The target was DNA-directed RNA polymerases I, II, and III subunit RPABC3.

Target sequence: MAGVLFEDIFNVKDMDPEGKKFDRVSRLHCESESFKMDLILDINSWLYPMELGDKFRLVLATTLREDGCPDSGEYNPMEHEGTRADSFEYVMYGKIYRIEGDEAHNEASRLSAYVSFGGLLMRLQGDANNLHGFEVDQHMYLLMKRLAF

Starting minibinder sequence: LEVDFVVEVTDEDGNEEEIDVEVEDGMLVENVLFLLFTFTKKSGEEYFAMGEIDLDDDLNVLDKEARALDEDNPFKDSDLEMKIKDVDVEEN

Here is the predicted structure of the unmutated complex.
Amino acid sequence: MAGVLFEDIFNVKDMDPEGKKFDRVSRLHCESESFKMDLILDINSWLYPMELGDKFRLVLATTLREDGCPDSGEYNPMEHEGTRADSFEYVMYGKIYRIEGDEAHNEASRLSAYVSFGGLLMRLQGDANNLHGFEVDQHMYLLMKRLAF
Amino acid sequence: LEVDFVVEVTDEDGNEEEIDVEVEDGMLVENVLFLLFTFTKKSGEEYFAMGEIDLDDDLNVLDKEARALDEDNPFKDSDLEMKIKDVDVEEN
Repeated sequence: MAGVLFEDIFNVKDMDPEGKKFDRVSRLHCESESFKMDLILDINSWLYPMELGDKFRLVLATTLREDGCPDSGEYNPMEHEGTRADSFEYVMYGKIYRIEGDEAHNEASRLSAYVSFGGLLMRLQGDANNLHGFEVDQHMYLLMKRLAF
Repeated sequence: LEVDFVVEVTDEDGNEEEIDVEVEDGMLVENVLFLLFTFTKKSGEEYFAMGEIDLDDDLNVLDKEARALDEDNPFKDSDLEMKIKDVDVEEN
């Protein structure tokens, strides 16, 4: 909750629909379960293989600290020193470089947020209400954990 | 880590240009360097591009690929063909 910009469970609906761009990168086309978000996400598939139909939990956060505080090595005698990354399998750090509005005929405006994680790209698209706090030049962590059933 | 290179860009008509690039972002993962960079053609058109450079443990280039991105949709490739040339990778 604290320090979390967005969190949902996504389903991989398509992979590399236009063919692979680079051998070690897979481009996932995903839909969220809760918030009707569309996601296009590049991942290092050598490190973190994914398949069609996989589900995963995605967290976008401003800090790895579970209390949501900035990474200031502050006094912390009683809480936990672990980070939220401990619960996830794949982590990237990146920056929002573009946000576009998409004025629609229907009542809610949609936004598209574009993020670069060291050159791996992401687009998160959906209702603007779900993209509170997204601003150009904001840095974030992407945290991913595949859900096994 | 510092990386310099140029790109040879070929349009659909076969016109070729060699262009110095500006590296915007990068990530080294298990000897693979992923890059986001920009270049400007002589026409004045500016492009974003993605690159993948495979390195050995001594930072010698084993393989390289790049693709120019569409200006309006970065998840769509432009019609330009690209080759990475003259790669120089140094530790800092």

All structures and binding outcomes described here were computed rather than measured.

## Design 1

Binder glycine 51, a strand residue that grazed target Phe22, was mutated to arginine. The variant was predicted to bind more weakly than the starting design, which was retained. No reliable complex was obtained, possibly because the site lacked room for a long, charged side chain.

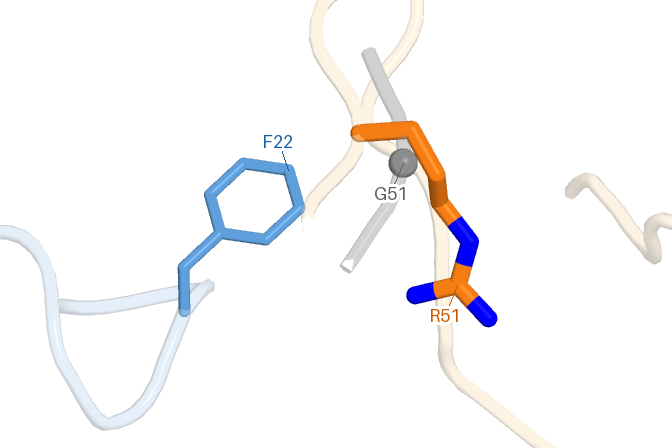
Glycine 51 to arginine near target Phe22, with the old side chain gray, the new one orange and target residues blue. Throughout, dashed lines are the polar contacts of just the one model drawn; the description keeps to bonds found in a majority of the models.

## Design 2

Binder glycine 26, in slight contact with target Gly118, was changed to histidine. The predicted effect on binding was positive, and the mutation was carried forward. Histidine also only brushed Gly118, and binder Arg67 lost its hydrogen bond to the target Lys21 backbone, so the contacts did not explain the gain.

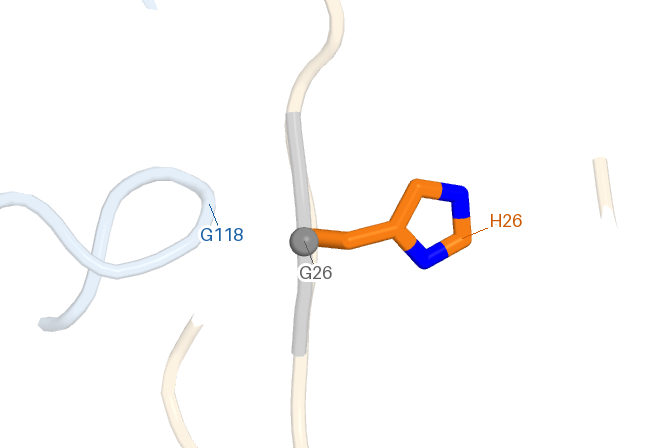
Glycine 26 to histidine, with target Gly118.

## Design 3

Binder proline 74, a loop residue resting on target Tyr114, was mutated to valine. The complex was predicted to be more stable, and this became the best design so far. Val74 lay against target Leu121, a hydrophobic pairing that may have helped. Binder Phe34 also reached target Asn44, and binder Arg67 regained its hydrogen bond.

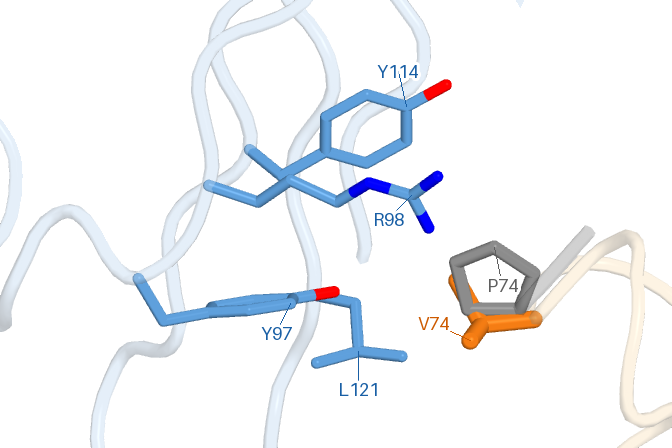
Proline 74 to valine, with target Tyr97, Arg98, Tyr114 and Leu121.

## Design 4

Binder arginine 67, which hydrogen-bonded to the target Lys21 backbone and lay against Lys21 and Phe22, was changed to proline. The binder was expected to be far weaker than the best design so far. It could not be placed with confidence. Proline lacks both arginine's reach and a backbone NH, and probably distorted the strand.

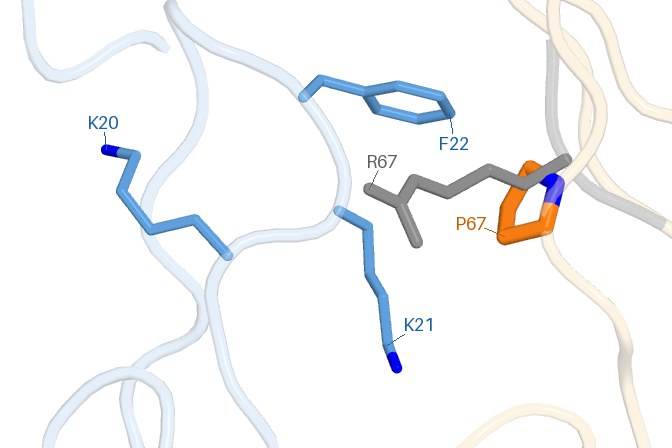
Arginine 67 to proline, with target Lys20, Lys21 and Phe22.

## Design 5

Binder glutamate 52, which contacted target Phe22 and formed a salt bridge with Arg24, was mutated to tryptophan. The variant was predicted to bind far more weakly than the best design so far. No dependable pose emerged. Losing the charge pair and adding a bulky ring may both have contributed.

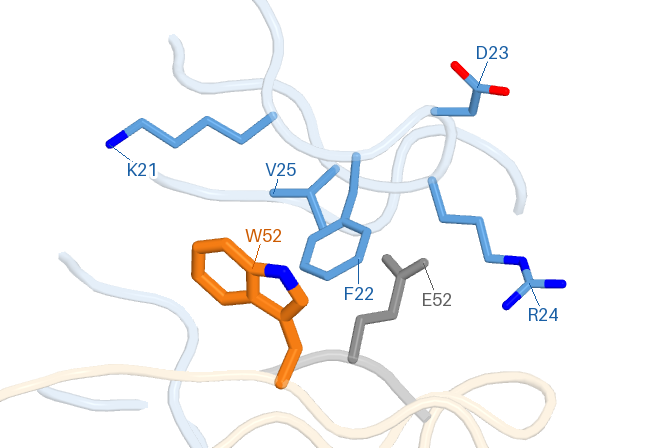
Glutamate 52 to tryptophan, with target Lys21 through Val25.

## Design 6

Binder leucine 36, seated against target Leu121, was changed to alanine. The computed effect on binding was strongly negative. The arrangement of the complex became uncertain, perhaps because a methyl group could not fill the hydrophobic space that leucine had occupied.

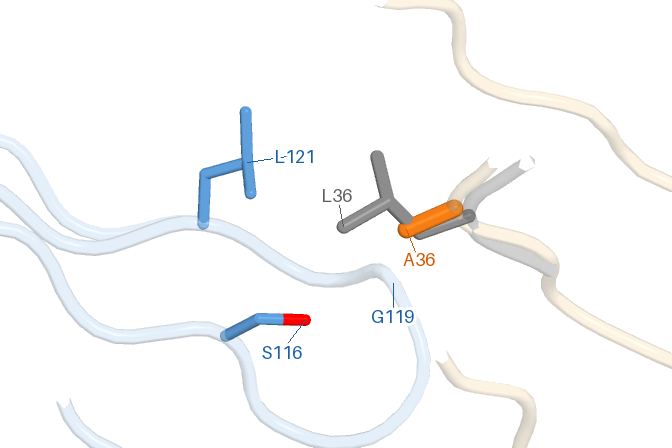
Leucine 36 to alanine, with target Ser116, Gly119 and Leu121.

## Design 7

Binder leucine 35, which only skimmed target Gly118 and Gly119, was mutated to arginine. The complex was predicted to be much less stable, and no reliable binding mode was found. Given so little target contact, the leucine may have mattered mainly to the binder's own fold.

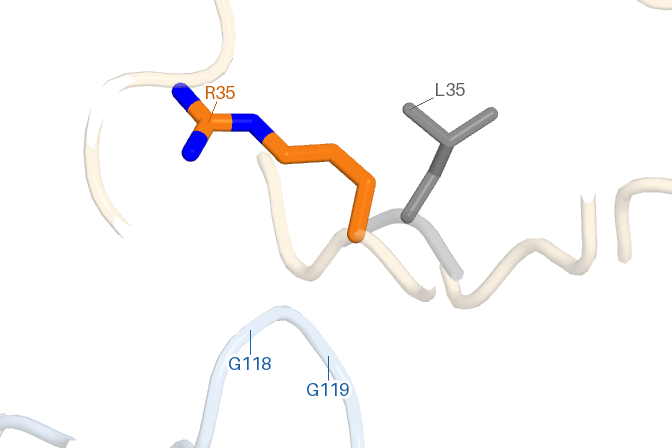
Leucine 35 to arginine, with target Gly118 and Gly119.

## Design 8

Binder phenylalanine 34, nestled against target Val25, Asn44 and Leu120, was changed to tyrosine. The binder was expected to be much weaker than the best design so far. Tyr34 kept the Val25 and Leu120 contacts and hydrogen-bonded to Asn44, while binder Val29 and Glu30 reached target Leu47. These additions did not account for the loss, although burying a hydroxyl may have been costly.

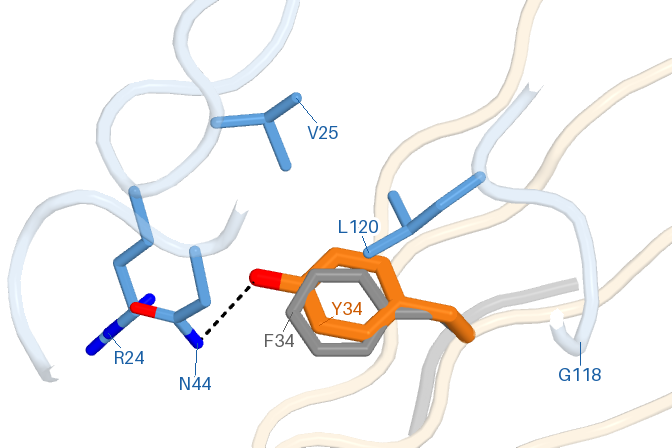
Phenylalanine 34 to tyrosine, with target Arg24, Val25, Asn44, Gly118 and Leu120.

## Design 9

Binder histidine 26, marginally in contact with target Gly118, was mutated to aspartate. The variant was predicted to bind more weakly than the best design so far. Aspartate made the same slight contact, and binder Phe34 left target Asn44. The cause was unclear, though an extra negative charge beside binder Asp25 may have been unfavorable.

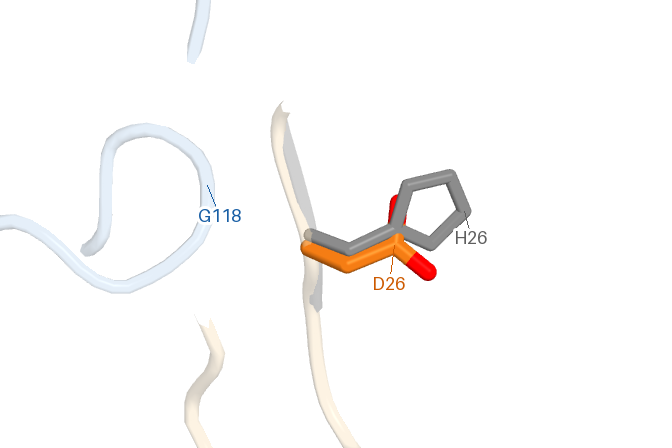
Histidine 26 to aspartate, with target Gly118.

## Design 10

Binder alanine 66, which brushed target Phe22, was changed to leucine. The predicted effect on binding was neutral, and the mutation was not kept. Leu66 made no persistent target contact, which may explain why its bulk was tolerated. Binder Glu52 came near the like-charged target Asp23, and binder Phe34 parted from target Asn44.

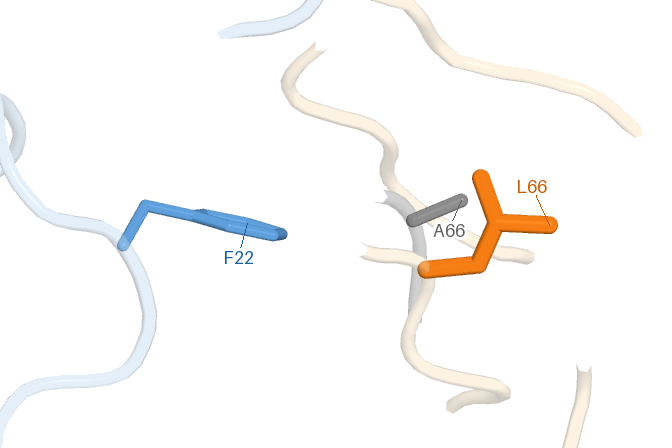
Alanine 66 to leucine, with target Phe22.

## Design 11

Binder glycine 51, lightly touching target Phe22, was mutated to lysine. The complex was predicted to be far less stable. As with arginine, no trustworthy pose resulted, again suggesting that a long, positive side chain did not fit this strand position.

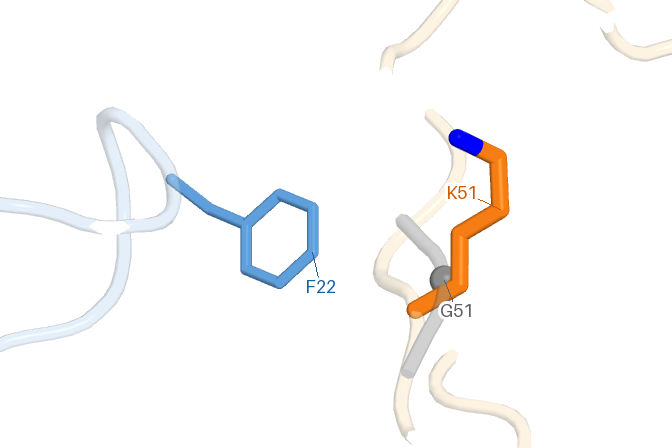
Glycine 51 to lysine near target Phe22, with the variant superimposed on the earlier design's pose.

## Design 12

Binder aspartate 25, which hydrogen-bonded to target Ser116 and the Gly118 backbone, was changed to threonine. The binder was expected to be far weaker than the best design so far. Thr25 kept the Ser116 bond and touched target Lys95 and Gly118, but neither it nor binder Met27 bonded to the Gly118 backbone any longer. That loss probably outweighed new contacts elsewhere, including those of binder Leu36 with target Tyr97 and Ser116.

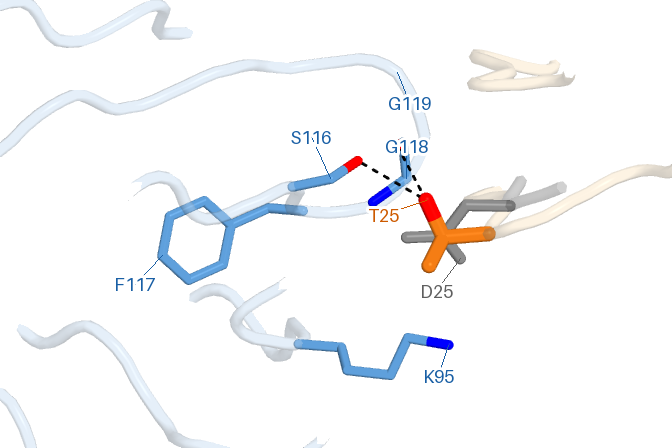
Aspartate 25 to threonine, with target Lys95 and Ser116 through Gly119.

## Design 13

Binder lysine 76, a loop residue that grazed target Glu18, was mutated to arginine. The variant was predicted to bind more weakly than the best design so far. Arg76 kept the charge but had no lasting target contact. So small a change offered little explanation.

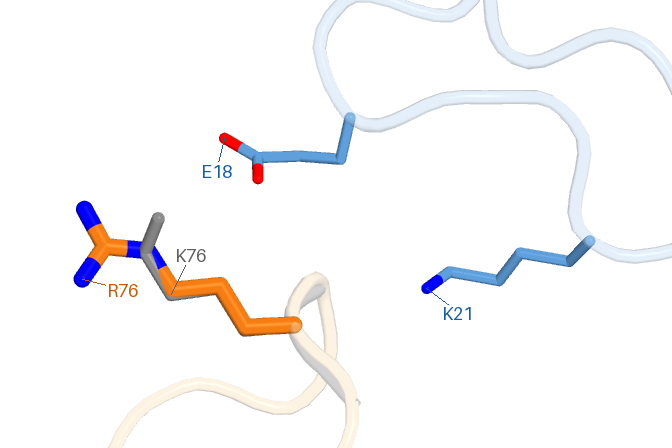
Lysine 76 to arginine, with target Glu18 and Lys21.

## Design 14

Binder leucine 36, in contact with target Leu121, was changed to phenylalanine. The computed effect on binding was negative. The ring reached target Tyr97 and Ser116 as well as Leu121, but binder Met27 and Phe34 lost target Phe117 and Asn44, respectively. Together with the alanine result, this suggested that leucine was about the size the site accommodated.

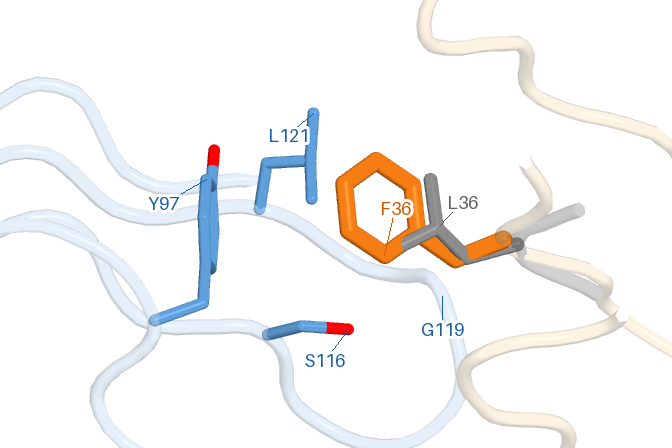
Leucine 36 to phenylalanine, with target Tyr97, Ser116, Gly119 and Leu121.

## Design 15

Binder alanine 66, at the edge of target Phe22, was mutated to serine. The complex was predicted to be less stable. Serine still grazed Phe22, and binder Val29 gained target Leu47. Since leucine had been tolerated, the position may have preferred a nonpolar residue.

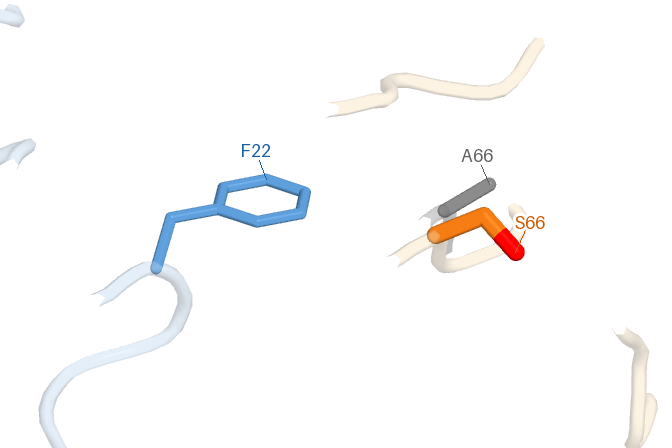
Alanine 66 to serine, with target Phe22.

## Design 16

Binder aspartate 77, which formed a salt bridge from its loop to target Lys21, was changed to glutamine. The binder was expected to be much weaker than the best design so far. The neutral amide only skimmed target Glu18 and Lys21, and binder Phe34 lost target Asn44. Removal of the charge pair was the likely cause.

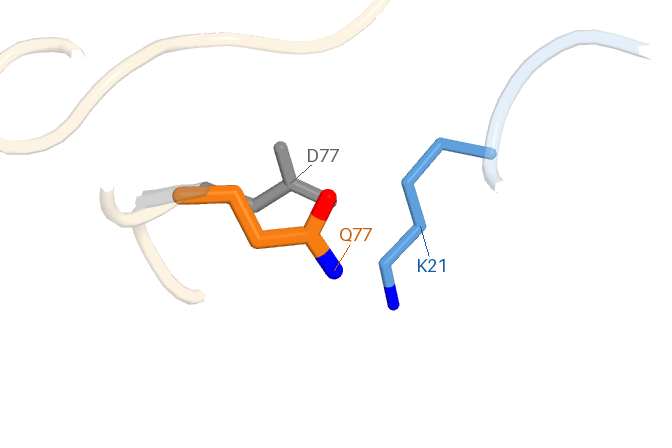
Aspartate 77 to glutamine, with target Lys21.

## Design 17

Binder methionine 50, which lay against target Phe22 and Leu121, was mutated to glutamine. The variant was predicted to bind more strongly than the best design so far and replaced it. Gln50 preserved both contacts and added hydrogen bonds to target Lys21, Arg27, Asp42 and the Gly119 backbone, although binder Phe34 left target Asn44. The amide, both donor and acceptor, probably satisfied polar groups that methionine could not.

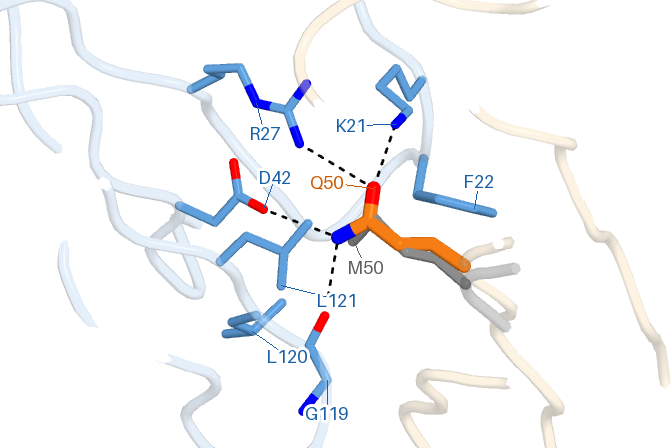
Methionine 50 to glutamine, with target Lys21, Phe22, Arg27, Asp42 and Gly119 through Leu121.

## Final design and target preferences

The best design overall combined glycine 26 to histidine, proline 74 to valine and methionine 50 to glutamine. It was predicted to bind far better than the starting design, with a confidently modelled interface.

Final sequence: LEVDFVVEVTDEDGNEEEIDVEVEDHMLVENVLFLLFTFTKKSGEEYFAQGEIDLDDDLNVLDKEARALDEDNVFKDSDLEMKIKDVDVEEN

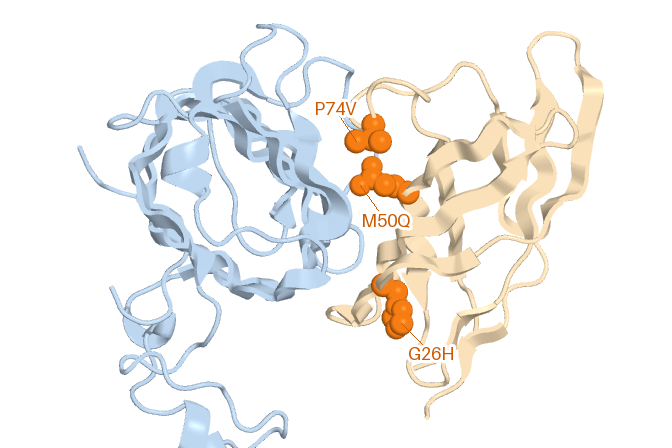
The final complex, with the target pale blue, the binder pale orange and side chains that differ from the start as orange spheres.

The predictions favored well-fitted nonpolar binder residues: Phe34 against target Val25 and Leu120, Leu36 against Leu121, and Val74 against Tyr114 and Leu121. Binder Phe75, never varied, contacted a broad patch including target Ile40, Tyr114, Leu121 and Met122.

Among polar contacts, they favored binder Gln50 near target Lys21, Arg27 and Asp42, and binder Asp25 and the Met27 backbone bonded to target Gly118. Acidic binder residues suited the target's basic loop, with Glu52 and the unvaried Asp54 facing Arg24 and Asp77 facing Lys21. Binder Arg67 bonded to that loop's backbone, and Lys76 paired with target Glu18 in the final model. Histidine was preferred at binder position 26, for unclear reasons.

Within the binder, the predictions disfavored long basic residues at 35 and 51, proline at 67, hydroxyl groups at 34 and 66, a smaller or larger residue at 36, arginine at 76, and loss of the acids at 25, 52 and 77. Added contacts alone did not ensure better predicted binding.